# Nanobody variants against a bacterial DUF433 domain-containing protein

The target is a bacterial DUF433 domain-containing protein.

Target sequence: MKGRFAMKARGKTVHKTDYPHIVKTEGVNGGAATIEGTRIAVWHVVGYYYELGMSVEAILLDWDYLKPAAIFSALAYYHDNKREIDKLREENSYEHWLEHHAHKAAQTSPQ

Starting nanobody, numbered sequentially along the chain: QVQLQESGGGLVQPGSSLRLSCAASGFPFWILVMHWVRQAPGKGPEWVSSIDFDGYGTNYATSVKGRFSISRDNPSKTLYLQMNSLRPEDSAVYYCARPTRQLISSSGEIRYYRGQGTQVTVSS

A model of the two together, with the target as the first chain:
């Protein structure tokens, strides 16, 4: 039986990718590819850049602590992993998000 | 079309609380950092607060930190600002804001979409 965990410390397990700045961390954004040290997923960056048409400079104004290299690496990751990321974009669309949170709102109702 | 509609302002006494709401439509609200900005008469706009797309990351201007609380509800596409311990210097028109597609100046400043605003007046 192969283990599901490489090593567990007090913190969360971080898995590096072949892309600088881009990691997958257990419990962060559902394990999606994110910018290291943040909750910012590659699919967020893709949404800002491709869906909203924002320049890298404009994106960095909202996240001014990020290096420009992190944004470019996220975009590079996307172009090599489109299927993975486009699935996440669809799963986190307004329609899917609304459906998911409608179930959550029903669960939080008093019984 | 992008629409932002602020509500919840009013005339209150110092020390009072108000909760502002902003209804959003026409854009993918759930991916954006959202902002509150205020503008007092005869003054330039002042950034107040921001909140990350999932509600976990929040930032505040030093003038409001500890008194104001930003939150969001992505299913209803609504942004909130809870304002406690209001002071006369908090009197302003409050706007919810999202960034636009492009930088609009050579200085690299980002243009914001914002609504019509809601007036907050704090006076005795």
């Amino acid at each position: 039986m192969k283990g599901r965990f490489a090593m567990k410390a007090r913190g969360k397990t971080v898995h590096k990718t072949d892309y600088p700045h881009i990691v997958k961390t257990e419990g962060v954004n559902g394990g999606a590819a994110t910018i290291e040290g943040t909750r910012i997923a590659v699919w967020h960056v893709v949404g800002y850049y491709y869906e909203l048409g924002m320049s890298v400079e404009a994106i960095l104004l909202d996240w001014d602590y990020l290096k420009p290299a992190a944004i470019f690496s996220a975009l590079a990751y996307y172009h090599d992993n489109k299927r993975e990321i486009d699935k996440l974009r669809e799963e986190n669309s307004y329609e899917h998000w609304l459906e998911h949170h409608a179930h959550k709102a029903a669960q939080t109702s008093p019984q | 079309q992008v629409q932002l509609q602020e509500s919840g302002g009013g005339l209150v006494q110092p020390g009072s609380s108000l909760r502002l709401s902003c209804a959003a439509s026409g854009f993918p609200f759930w991916i954006l950092v959202m902002h509150w900005v205020r503008q007092a008469p005869g003054k330039g706009p002042e950034w107040v607060s921001s909140i990350d797309f999932d509600g976990y990351g929040t930032n505040y201007a030093t003038s409001v930190k500890g008194r104001f609380s930003i939150s969001r509800d992505n299913p209803s596409k609504t942004l909130y600002l809870q304002m406690n311990s209001l002071r006369p210097e908090d009197s302003a028109v409050y706007y919810c804001a999202r960034p636009t597609r492009q930088l609009i100046s050579s200085s690299g400043e980002i243009r914001y979409y914002r609504g019509q605003g809601t007036q907050v007046t704090v006076s005795s």

All structures and outcomes described here are computed predictions, and none has been measured.

## Step 1. I31L and D52T

With I31L in CDR1 and D52T in CDR2, the nanobody is predicted to bind much more weakly than the starting design, which remains the running best. I31 rests against target G47 and L52, while D52 grazes target W63. The variant cannot be placed reliably on the target. Leucine may fit poorly over the glycine, but either mutation could be responsible.

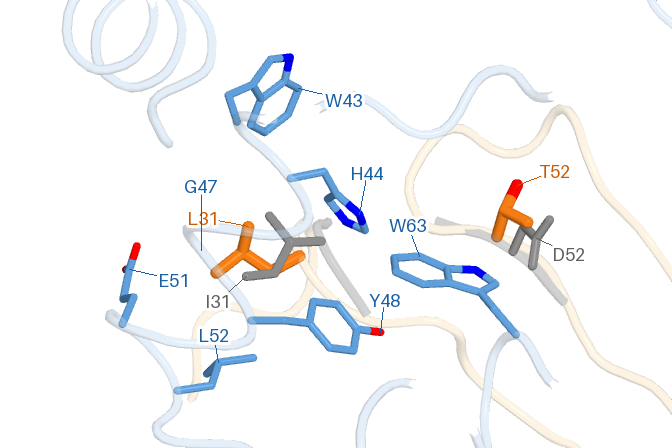
I31L and D52T near target G47, L52 and W63, with old side chains in gray, new ones in orange and target residues in blue. The close-ups each come from a single predicted structure, whose polar contacts are dashed; the text counts only contacts that most of the models share.

## Step 2. W30Y and L103V

W30Y in CDR1 and L103V in CDR3 leave predicted binding essentially unchanged and are not kept. Y30 lacks the tryptophan's hydrogen bond to the target N92 backbone, but adds packing with target W43 and N92. V103 extends the contact at target A58 to E57 and L61, while framework N74 leaves target W97. These gains and losses may cancel.

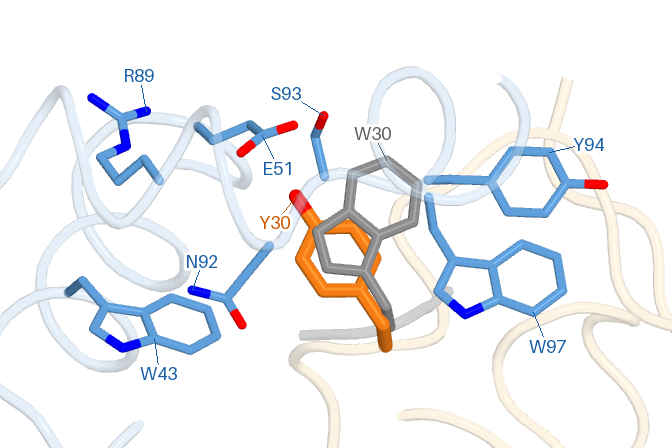
W30Y beside target W43, N92, S93 and Y94.

## Step 3. L103P

The L103P variant is predicted to bind about as tightly as the running best, which stays in place. Proline keeps the contact with target A58 and adds L61, and the nanobody's I104 reaches target E57. Framework N74 again loses target W97.

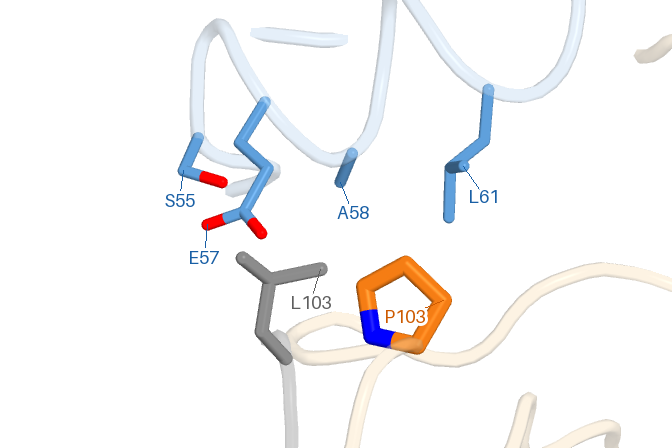
L103P near target E57, A58 and L61.

## Step 4. R101M and G108V

Two CDR3 mutations, R101M and G108V, give a variant that is predicted to bind more weakly and is set aside. R101 only brushes target residues L52 to S55, and G108 has no persistent contact. With no dependable model of the new complex, the contacts do not explain the loss.

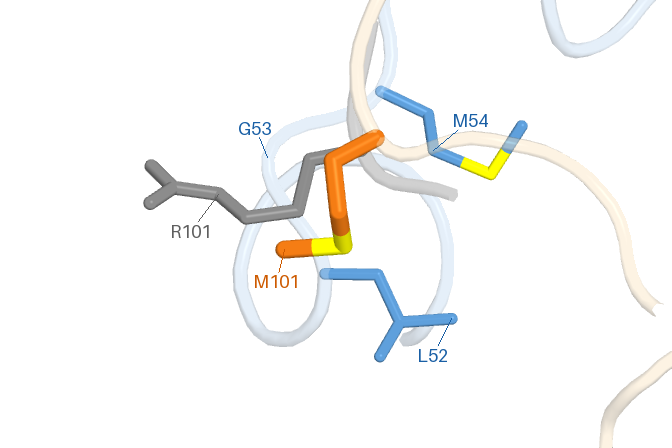
R101M alongside target L52, G53 and M54.

## Step 5. W30Y and P99L

Pairing W30Y with P99L in CDR3 yields a design predicted to bind more tightly, and it becomes the running best. Y30 lies against target W43, N92 and S93, without the former hydrogen bond. Where P99 meets only target M54, L99 also reaches L61 and D62, and the nanobody's I31 gains target Y48. Leucine plausibly fills this partly hydrophobic patch better, although its share of the gain is not isolated.

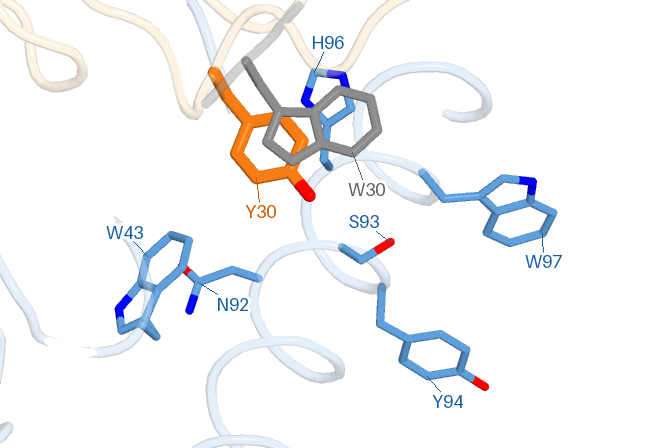
W30Y with target W43, N92 and S93.

## Step 6. L32D and F53N

L32D in CDR1 and F53N in CDR2 are predicted to make the nanobody bind far more weakly, and both are discarded. L32 sits against target Y48 and L52, and F53 against target I40, H44 and W63. No reliable bound arrangement emerges for the variant. Small polar side chains probably cover these hydrophobic and aromatic surfaces poorly, and burying aspartate's charge is costly.

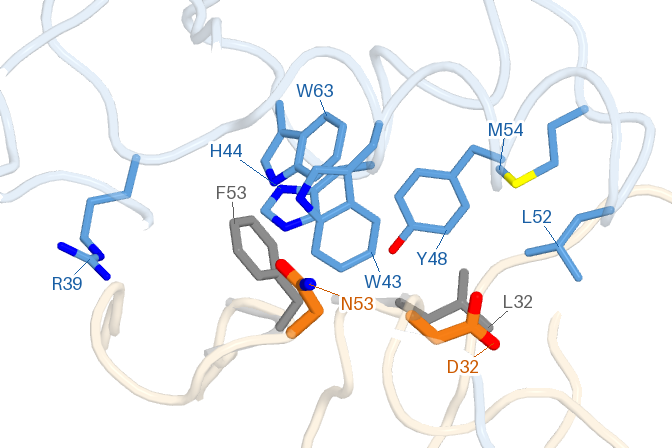
L32D and F53N among target H44, Y48, L52 and W63.

## Step 7. V33P and L99P

Carrying V33P in CDR1 and the reversion L99P, the nanobody is predicted to bind much more weakly, so the running best stands. V33 touches target D62 and W63 and hydrogen-bonds through its backbone to target Y48. The new contacts are uncertain. Proline lacks an amide hydrogen and restricts the backbone, so it may disrupt that bond, while the reversion presumably forfeits leucine's wider reach.

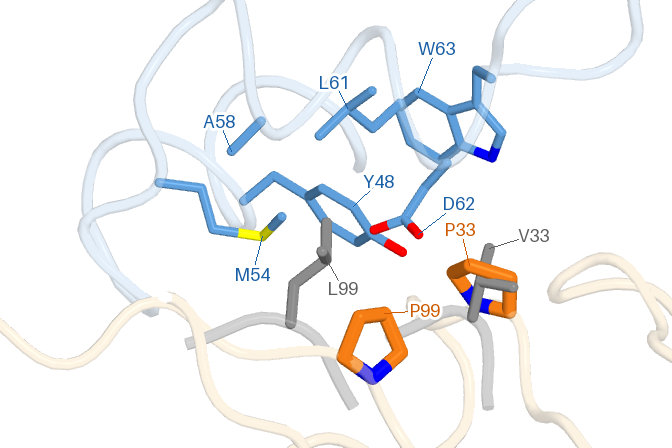
V33P and L99P near target Y48, M54, D62 and W63.

## Step 8. L32F and R98Y

Predicted binding is far weaker with L32F and the CDR3 mutation R98Y, and neither is retained. L32 nestles against target Y48 and L52, whereas R98 only skims target M54. The variant has no trustworthy bound structure. Phenylalanine may be too bulky for the leucine site, though R98Y could also be the cause.

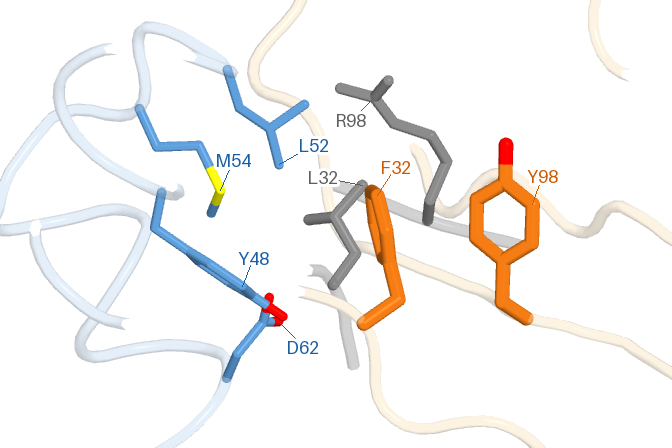
L32F and R98Y beside target Y48, L52 and M54.

## Step 9. P28A and V33I

The CDR1 pair P28A and V33I is predicted to bind more weakly and is dropped. A28 keeps only a glancing touch where proline presses on target L52. I33 preserves valine's backbone bond to target Y48 and its contacts with D62 and W63. Reduced packing at position 28 is one possible cause, and crowding by the larger isoleucine is another.

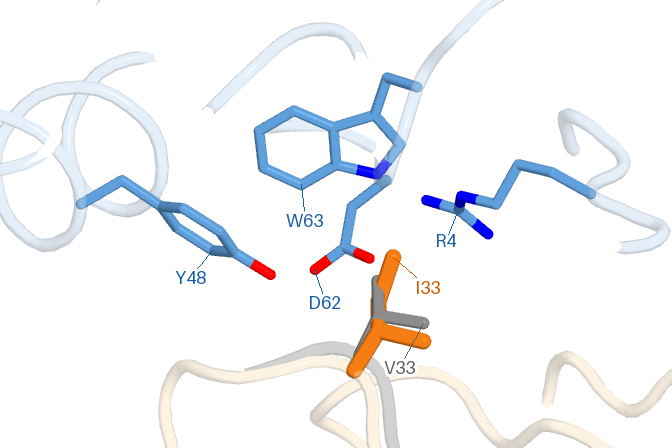
V33I next to target Y48, D62 and W63.

## Step 10. F53L and R98A

When F53L accompanies R98A, the nanobody is predicted to bind much more weakly, leaving the running best unchanged. The new complex cannot be modelled with confidence. Leucine may be a poor substitute for the ring that spans target I40, H44 and W63. R98 hardly contacts the target, but might support the shape of CDR3.

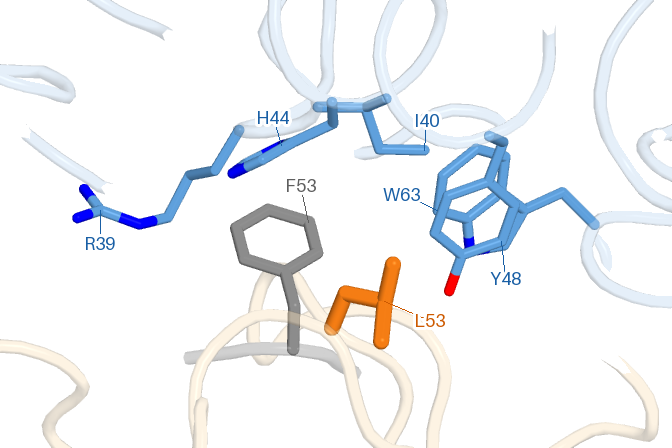
F53L among target I40, H44 and W63.

## Step 11. L99F

With L99F alone, the design is predicted to bind more weakly, so leucine stays. F99 still meets target L61 and D62 but loses M54, and the nanobody's L103 picks up target L61. The site appears to suit a branched aliphatic side chain better than a larger, flat ring.

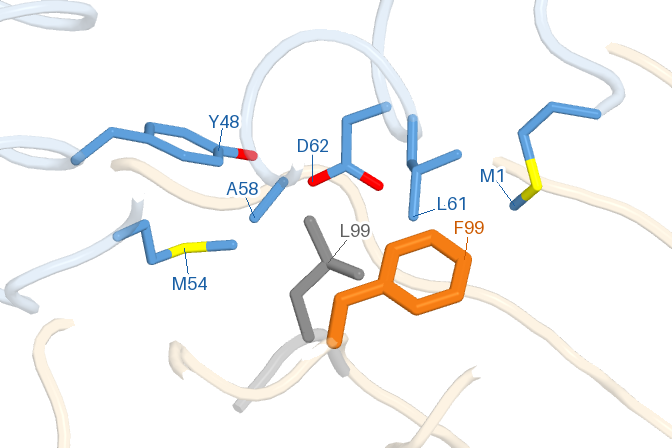
L99F near target M54, L61 and D62.

## Step 12. G57R and Y112W

G57R in CDR2 and Y112W in CDR3 produce a nanobody predicted to bind much more tightly, and both are carried forward. G57 has no lasting contact, whereas R57 lies against target Y65, an aromatic ring of the kind that often pairs well with arginine. Y112 brushes target L61, W112 makes no stable contact, and I31 loses target Y48. The added contact may help, but an indirect effect of W112 cannot be excluded.

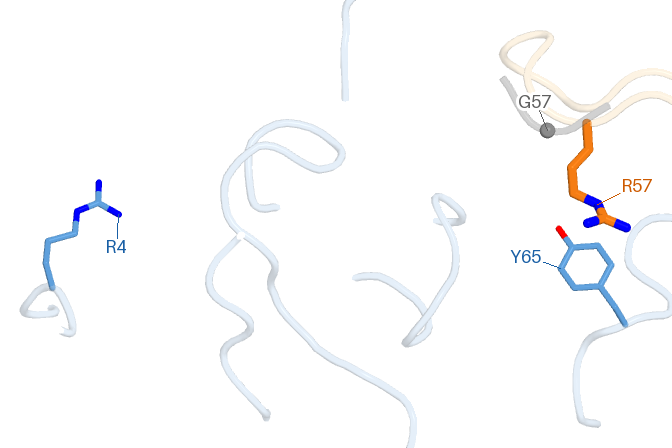
G57R with target R4 and Y65.

## Step 13. D54Y

The CDR2 variant D54Y is predicted to bind far more weakly than the new running best and is not kept. D54 forms a salt bridge with target R39. Tyrosine instead touches target R39 and H44 and hydrogen-bonds to N29 and H44, while the nanobody's D52 loses a hydrogen bond to target W63. The new contacts apparently cannot make up for the charge pair and its neighbouring bond.

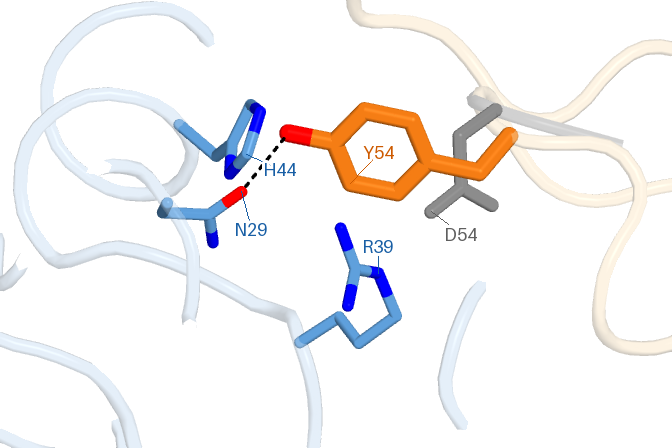
D54Y beside target N29, R39 and H44.

## Step 14. P28H and I31W

P28H together with I31W greatly weakens predicted binding, and the pair is discarded. H28 loses proline's close contact with target E51 and L52. W31 adds packing with target W43, H44 and E51, plus hydrogen bonds to H44, Y48 and N92. However, Y30 leaves target W43 and F53 leaves target I40, suggesting that the large indole may displace other parts of the interface.

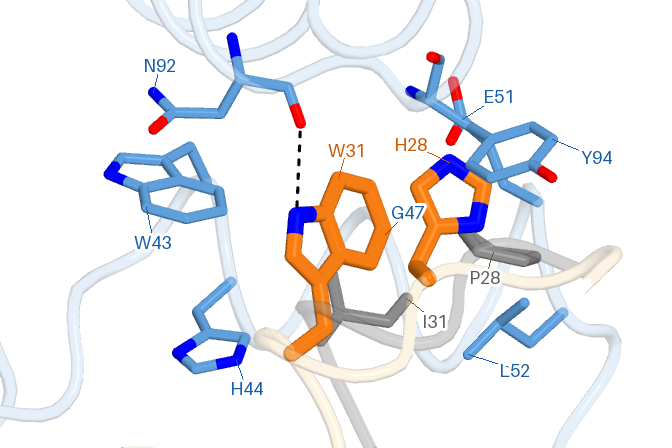
P28H and I31W near target W43, H44, G47, E51 and L52.

## Step 15. D52M and D54E

After D52M and D54E, the nanobody is predicted to bind much more weakly, so both aspartates remain. M52 trades the hydrogen bond to target W63 for packing with I40 and W63, and E54 loses the salt bridge to target R39. F53 also leaves target W63, although Y56 gains a bond to the target R39 backbone. Negative charge alone seems insufficient here, though the two effects are not separated.

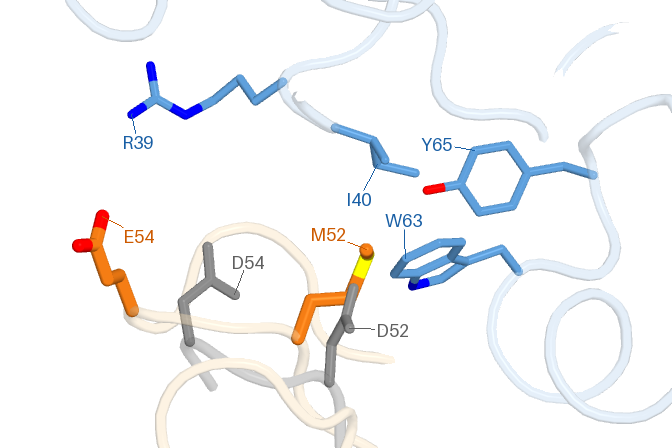
D52M and D54E alongside target R39, I40 and W63.

## Step 16. L103P

Introduced into the current running best, L103P is predicted to make the nanobody bind more tightly and is kept. Here L103 touches only target L61, whereas proline also meets A58, and neighbouring I104 gains target E57 and L61. Proline may steady CDR3 against this helix. Because the same mutation is neutral in step 3, its benefit seems to depend on the mutations retained since.

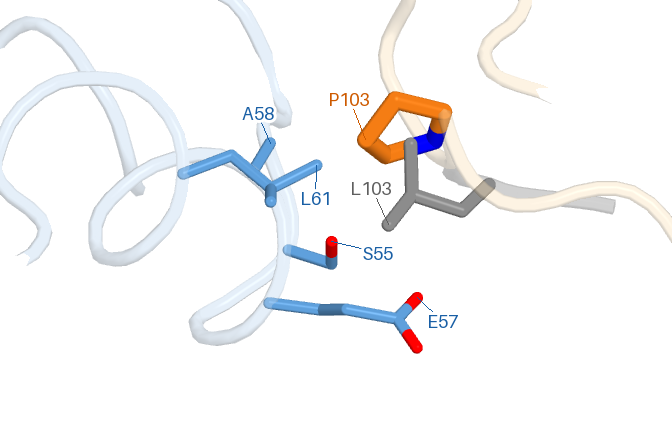
L103P with target S55, E57, A58 and L61.

## Final design and interface preferences

The best design overall carries W30Y, G57R, P99L, L103P and Y112W. It is predicted to bind much more tightly than the start, with a confidently modelled interface.

Final sequence: QVQLQESGGGLVQPGSSLRLSCAASGFPFYILVMHWVRQAPGKGPEWVSSIDFDGYRTNYATSVKGRFSISRDNPSKTLYLQMNSLRPEDSAVYYCARLTRQPISSSGEIRWYRGQGTQVTVSS

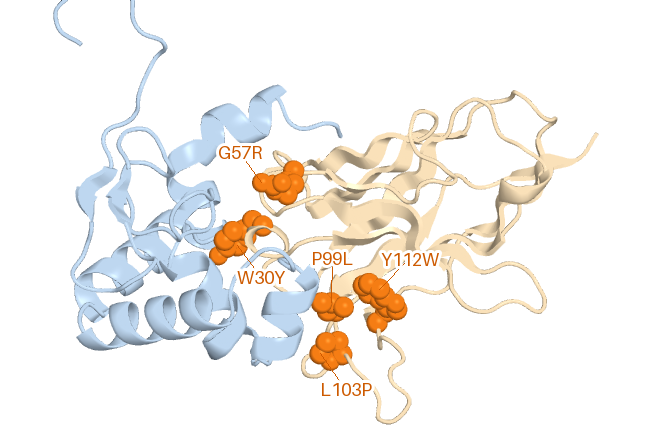
The final complex, with the target in pale blue, the nanobody in pale orange and side chains that differ from the start as orange spheres.

In CDR1, the predictions favor moderately sized nonpolar residues, P28, I31 and L32, against the target helix bearing G47, Y48 and L52. V33 supplies a backbone bond to target Y48, H35 a hydrogen bond to target D62, and Y30 a ring beside target W43.

In CDR2, they favor aspartates at 52 and 54 for target W63 and R39, aromatic F53 against target I40, H44 and W63, and R57 at target Y65, tested only alongside W112. In CDR3, they favor nonpolar L99, P103 and I104 along the target helix from E57 to D62, with R101 hydrogen-bonding to target G53 and S55.

The predictions disfavor phenylalanine at 99 and tyrosine at 54. Paired mutations also argue, less directly, against large rings at 28, 31 or 32, polar residues at 32 or 53, and proline at 33. Extra contacts tend not to improve predicted binding when the polar bonds or aromatic packing of CDR2 are lost in exchange.